User: The target is an actinomycete type II acyl carrier protein, and the binder is a nanobody, numbered sequentially along its chain.

Target: MTQAPLDVRAQTARLVVEVVTEILPGVDPQLIGGKRHLKDLGADSVDRVEIIAALLDRTRVDAPMSDFSDLPDIDSLIDFLSGAPR

Starting nanobody: QVQLVETGGGLVQAGGSLRLSCATSGFTLSKHITGWYRQAPGKERELVASIDSYGNPVYADSVKGRFTISRDNAKNTISLEMNSLKPDDTAVYYCNILGSRYGGSDNWGQGTQVTVSS

The two are predicted to dock like this:
């Protein structure tokens, strides 16, 4: 994981909130973070694919979908996206 | 200009099979996440299968084990093999690029109707 500046991580966290609320519009944005998993917010497997695809597009990260399968929580997702090569 | 054209739909009895095809142009198919969606009357469009740039598929639970997505980069096509069809699979099927901000959300084709009779 590349050491990302704090403002890059913050920008990535905001993108995650934006994308998750677009795809799961009933979710409270304050719950989108921390040690929660996307499935804890009600995302099924295809919801997660939609969320990850949108995030890969916006962040320009070049990674396979399988790299995201084992991420344990939203903090890990943010860390992965903010530190990944482009 | 991104274009996605769906073919292969039709009327089939429950338990039957169909193979849908999506002809793509205007983007590099091998560099994008693409998939098949469906929309039944009165319902929202839902993703049923996706295939990423590395060739790894993901399926909705409702179709897992019955549907197979594939991609042919040389022919610029995405296919959906549908087996063990059920009346609940009746819908218009669409292909598209995944990712709401990557030009795919506004490129919907006409779709292809799949009707499964009991």
């Amino acid at each position: 994981m590349t050491q990302a500046p704090l403002d890059v991580r913050a920008q990535t966290a905001r993108l995650v909130v934006e994308v998750v609320t677009e795809i799961l519009p009933g979710v409270d944005p304050q719950l989108i973070g921390g040690k929660r998993h996307l499935k804890d917010l009600g995302a099924d497997s295809v919801d997660r694919v939609e969320i990850i695809a949108a995030l890969l597009d916006r962040t320009r990260v070049d990674a396979p979908m399988s790299d995201f399968s084992d991420l344990p929580d939203i903090d890990s997702l943010i860390d992965f996206l903010s530190g990944a090569p482009r | 200009q991104v274009q996605l054209v769906e073919t292969g739909g039709g009327l089939v009895q429950a338990g039957g099979s169909l193979r849908l095809s999506c002809a793509t142009s205007g983007f590099t198919l091998s560099k994008h996440i693409t998939g098949w969606y469906r929309q039944a009357p009165g319902k929202e469009r839902e993703l049923v299968a996706s295939i990423d740039s590395y060739g790894n598929p993901v399926y909705a639970d409702s179709v897992k084990g019955r549907f197979t997505i594939s991609r042919d980069n040389a022919k610029n096509t995405i296919s959906l093999e549908m087996n063990s069809l059920k009346p609940d699979d009746t819908a218009v099927y669409y292909c598209n690029i995944l990712g709401s901000r990557y030009g795919g959300s506004d490129n919907w084709g006409q779709g292809t109707q799949v009707t499964v009779s009991s």

All structures and binding changes here are a computational model's predictions, not observations.

What does K31S do?

Advisor: Predicted binding is essentially unchanged, so the starting design remains the parent, the best so far. Neither lysine nor serine at this CDR1 position keeps in contact with the target, which may explain why the charge is dispensable.

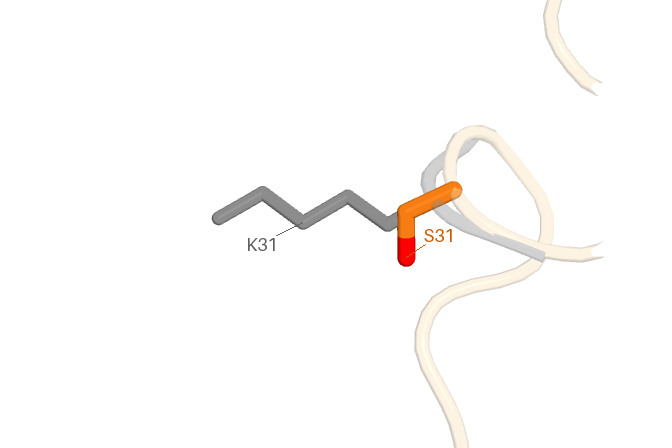
K31S, with no target residue close enough to draw; close-ups show old side chains in gray, new ones in orange and target residues in blue. These views use one predicted model apiece and draw its polar contacts as dashes; a bond that most other predictions lack is treated as absent in the text.

User: What about Y102R in CDR3?

Advisor: The mutant comes out level in the prediction and is not kept. The tyrosine rests against target D57, while the arginine finds no lasting partner. Evidently, a positive charge near an acidic residue does not guarantee a salt bridge.

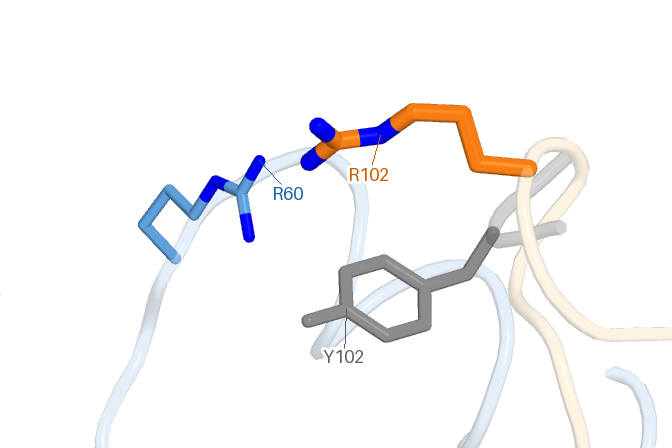
Y102R near target R60, with the old binder overlaid on the new pose.

User: And I33L together with G99Y?

Advisor: The pair comes out behind in the prediction. In the parent, I33 in CDR1 sits against target A53 and M65, and G99 in CDR3 grazes target A53 and A54. The mutant cannot be placed reliably. A reshaped side chain or a bulky ring could crowd this helix, but their effects cannot be separated.

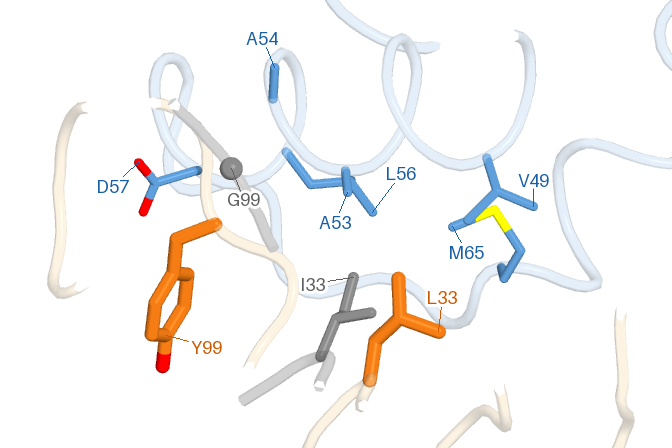
I33L and G99Y by target V49, A53, A54, L56, D57 and M65.

User: What happens with I33R?

Advisor: Predicted binding is much weaker, with no dependable docking position. Target A53 and M65 offer a nonpolar surface that suits isoleucine and probably has little to offer a long, charged arginine.

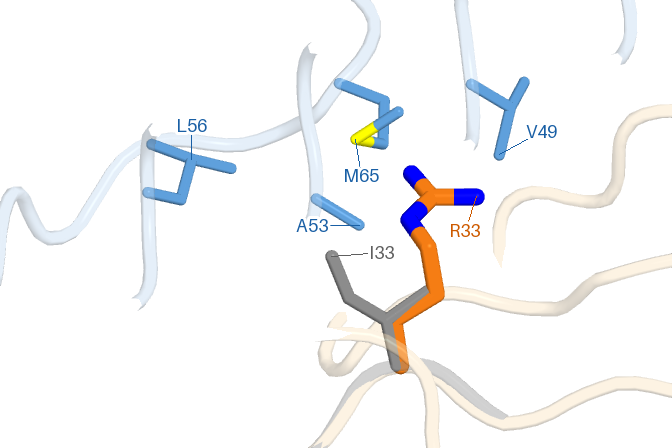
I33R overlaid on the parent's pose, with target V49, A53, L56 and M65.

User: How does L98W fare?

Advisor: It falls far behind in the prediction. This CDR3 leucine lies against target A53, and with tryptophan the binder's placement becomes uncertain. The larger ring may not fit so close to the helix.

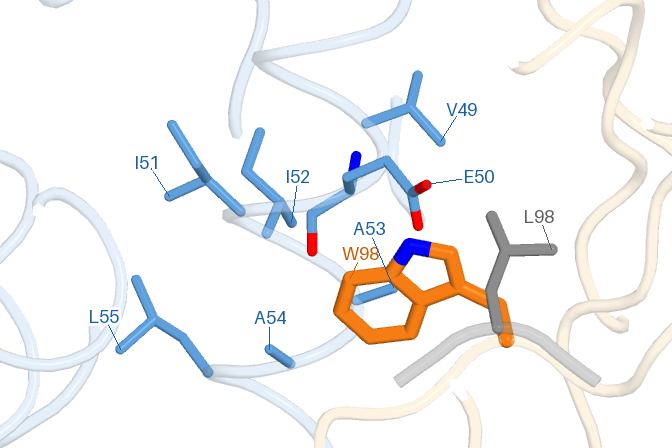
L98W overlaid on the parent's pose, beside target V49 through L55.

User: What about N56Y in CDR2?

Advisor: Predicted binding is stronger, and this mutant becomes the parent. The contacts do not explain why: asparagine brushes target S66, while tyrosine makes no persistent contact. Elsewhere, binder Y59 loses its backbone hydrogen bond to target S45, and binder Y102 leaves target D57.

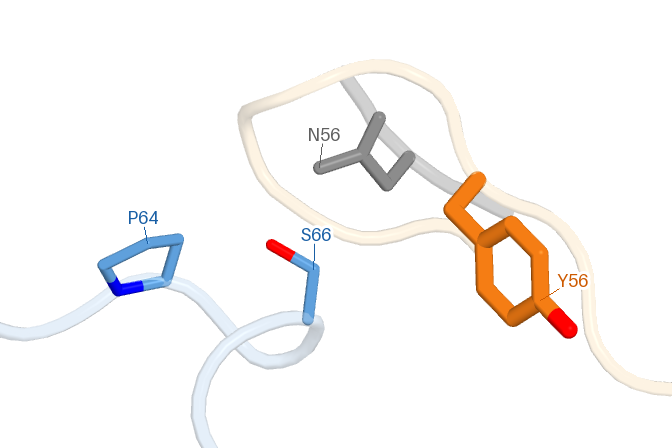
N56Y near target P64 and S66.

User: And D52T?

Advisor: The prediction puts it far behind the parent. D52 in CDR2 nestles against target M65, and in the starting design also hydrogen-bonds to that residue's backbone. With threonine, no reliable arrangement emerges, suggesting that aspartate's particular shape and hydrogen-bonding geometry matter.

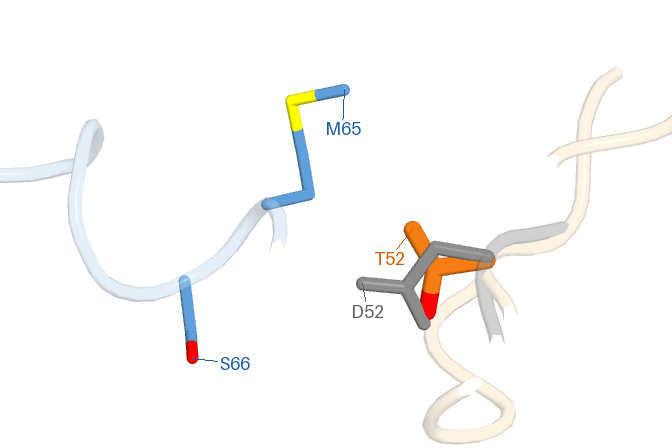
D52T overlaid on the parent's pose, with target M65 and S66.

User: What do G99K and Y102R do together?

Advisor: They weaken predicted binding. G99 skims target A53, A54 and D57, but lysine holds no contact there. Y102, now lying against target E22, I23 and A54, gives way to an arginine against target R58, a like charge. The binder's framework residue Y37 also loses its hydrogen bond and packing with target E50. Y102R was neutral in the earlier parent, but its surroundings differ here, so either replacement could contribute.

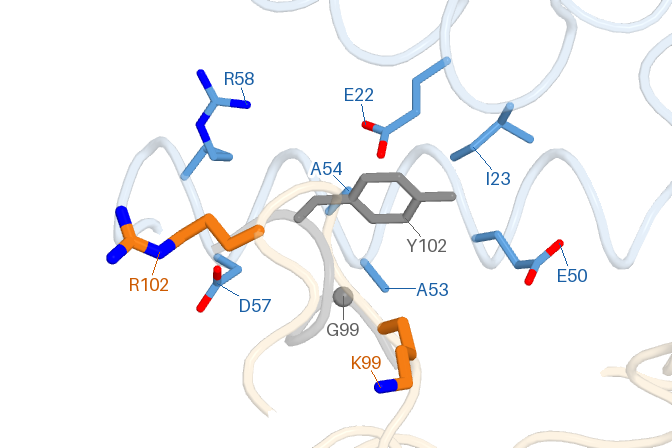
G99K and Y102R among target E22, I23, E50, A53, A54, D57 and R58.

User: How about V58A?

Advisor: Predicted binding is far weaker. This CDR2 valine fits against target S45 and V49, whereas alanine hardly reaches V49. Binder Y56 gains contact with target P64, but that apparently cannot make up for the lost nonpolar packing.

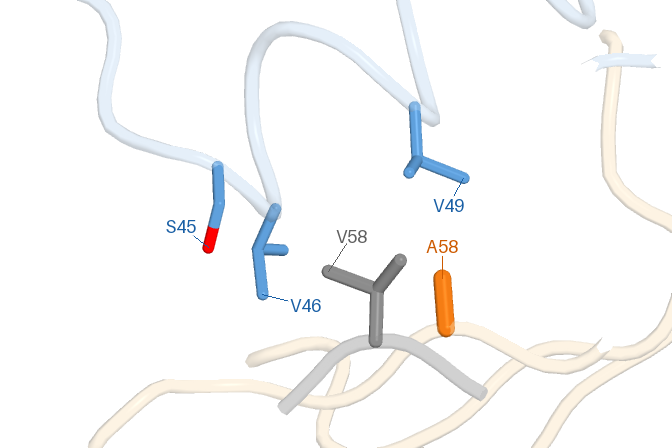
V58A opposite target S45, V46 and V49.

User: And L98R with S100R?

Advisor: This mutant trails by a wide margin in the prediction, and its position on the target is uncertain. In the parent, L98 covers target A53 and S100 only brushes target D57. A charge replacing the nonpolar leucine is a plausible cost, though the second arginine may share responsibility.

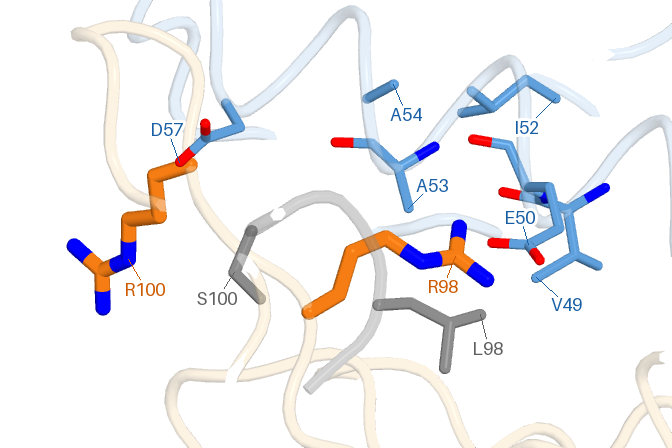
L98R and S100R overlaid on the parent's pose, near target V49, E50, A53, A54 and D57.

User: What does D52E do?

Advisor: It leaves predicted binding much weaker. Glutamate keeps the charge but makes only glancing contact with target M65. Binder V58 gains contact with target V46, while binder Y37 loses its hold on target E50. Together with D52T, this suggests that the site needs aspartate's exact fit, and charge alone is insufficient.

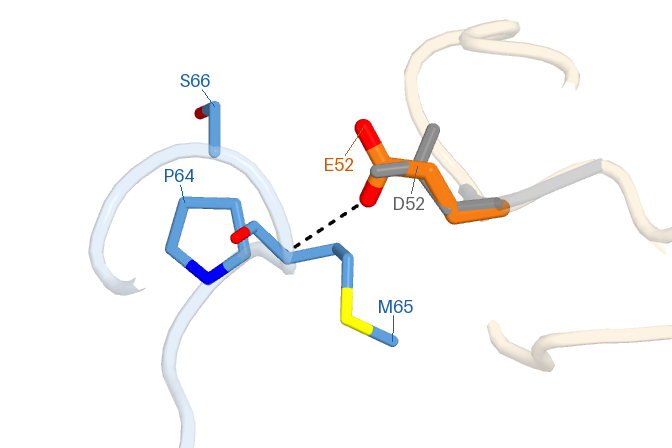
D52E beside target P64, M65 and S66.

User: What about I33L with Y54S?

Advisor: The mutant comes out behind in the prediction. Leucine only skims target V49, A53 and M65, where isoleucine sat snugly on the latter two. In CDR2, serine trades the tyrosine's packing against target P64 for a hydrogen bond to target S66, whose backbone also bonds to binder D52. Meanwhile, binder Y37 and L98 let go of target E50 and A53, respectively. The new bonds seem not to repay these losses, though neither replacement is isolated.

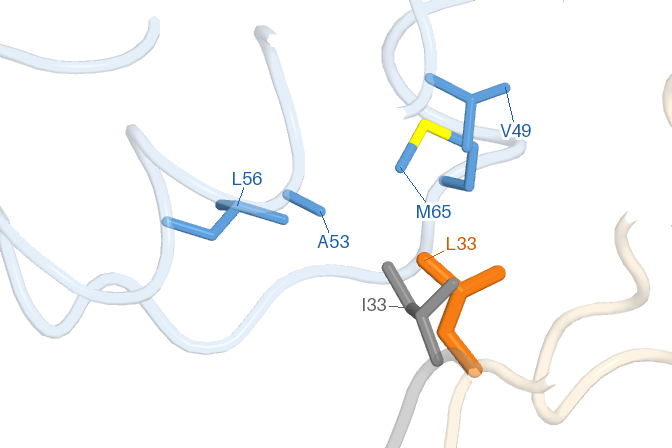
I33L with target V49, A53, L56 and M65.

User: And Y54W with G99N?

Advisor: Predicted binding drops sharply. Tryptophan extends the tyrosine's contact with target P64 to D62 and A63, while asparagine grazes only A53 of the glycine's target neighbors. Binder Y37 again parts from target E50. Broader contact on the loop may come at the helix's expense, but which replacement is responsible is unclear.

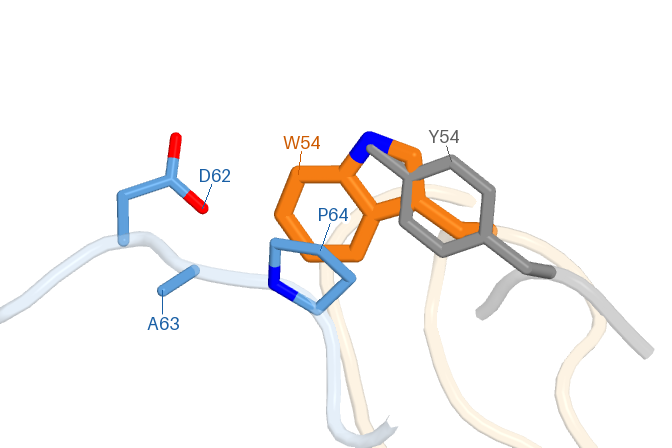
Y54W against target D62, A63 and P64.

User: How does S53K fare?

Advisor: It comes out ahead in the prediction and joins N56Y in the parent. The CDR2 serine has no regular partner, whereas lysine forms a salt bridge with target D62. Its length and positive charge likely let it reach this acidic loop residue without disturbing the existing contacts.

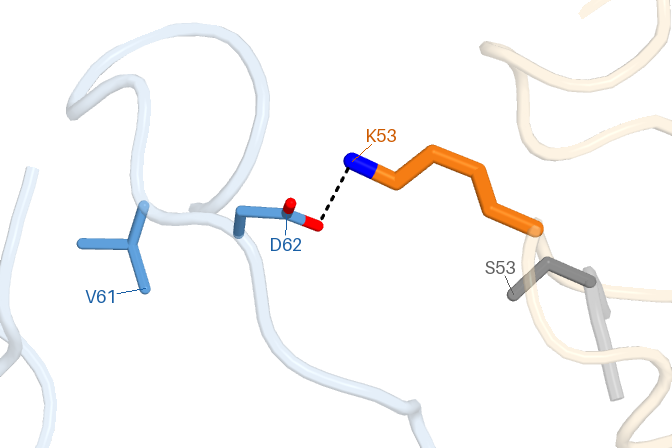
S53K near target V61 and D62.

User: What about P57T with G103R?

Advisor: Predicted binding is stronger, and both are carried forward. Neither proline nor threonine at CDR2 position 57 stays in touch with the target. In CDR3, G103 just brushes target D57, while arginine forms a salt bridge with it. Binder Y56 also gains a hydrogen bond to target S69. The bridge is a plausible contributor, but removing proline could help by letting CDR2 adjust.

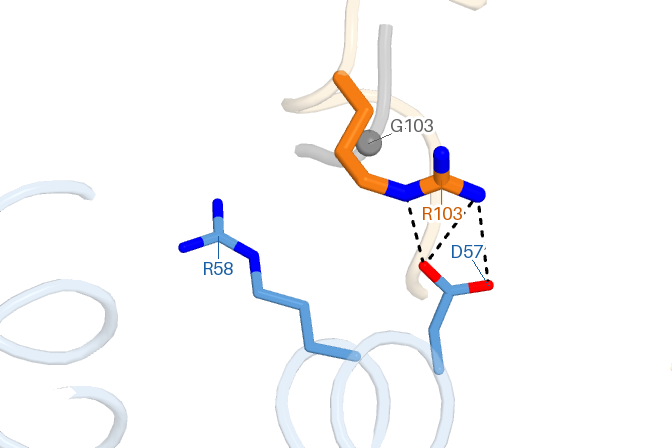
G103R near target D57 and R58.

User: And G99I?

Advisor: The prediction places it far behind, so the parent stands. Glycine lightly touches target A53, A54 and D57, while isoleucine presses against D57. Binder Y37 loses its packing with target E50, and binder Y56 its bond to target S69. Any side chain here may crowd the helix or restrict CDR3. That fits the other G99 mutants, though only this one isolates the position.

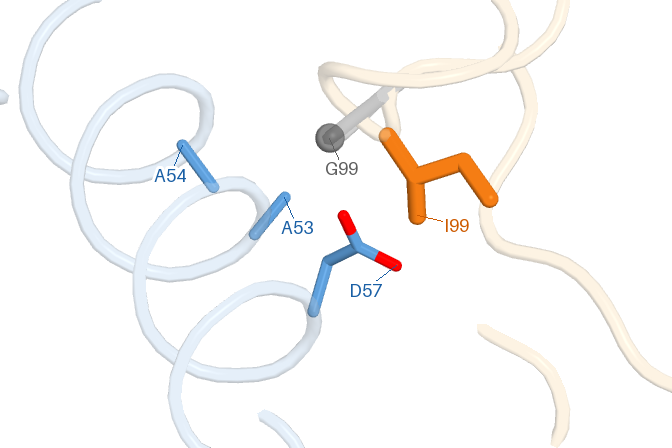
G99I beside target A53, A54 and D57.

User: Which design is best overall, and what does this target want?

Advisor: The best carries S53K, N56Y, P57T and G103R, and its predicted binding is far stronger than the starting design's, with a confidently modelled interface.

Final nanobody: QVQLVETGGGLVQAGGSLRLSCATSGFTLSKHITGWYRQAPGKERELVASIDKYGYTVYADSVKGRFTISRDNAKNTISLEMNSLKPDDTAVYYCNILGSRYRGSDNWGQGTQVTVSS

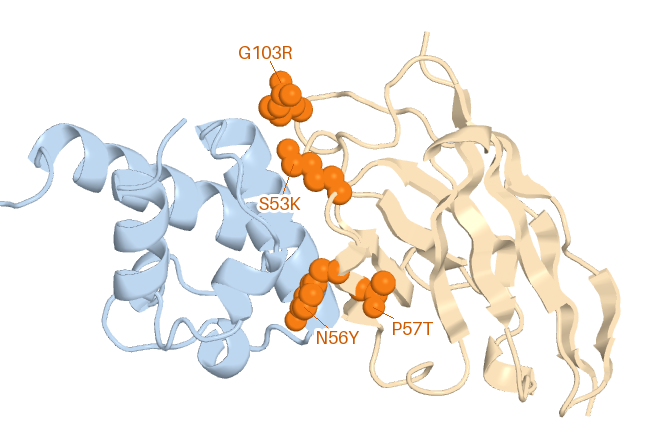
The final complex, with the target in pale blue, the binder in pale orange and the changed side chains as orange spheres.

The predictions favor a closely fitted nonpolar center: binder I33 and L98 against target A53, V58 against target S45 and V49, and framework L47 and A60 around target V46. Binder Y37 hydrogen-bonds to target E50, a contact lost in several mutants with weaker predicted binding.

Around target P64 through S69, they favor aspartate at binder position 52, bonded to the backbone of target M65. Binder Y54 rests on target P64, and binder Y56 lies against target M65 and S66 while bonding to S69.

Positive side chains appear to suit positions that reach an acidic partner: binder K53 pairs with target D62, R103 with target D57, and the original R101 with target E50.

The predictions argue against charge or extra bulk at binder positions 33 and 98, shrinking V58, replacing D52 even with glutamate, and giving G99 a side chain.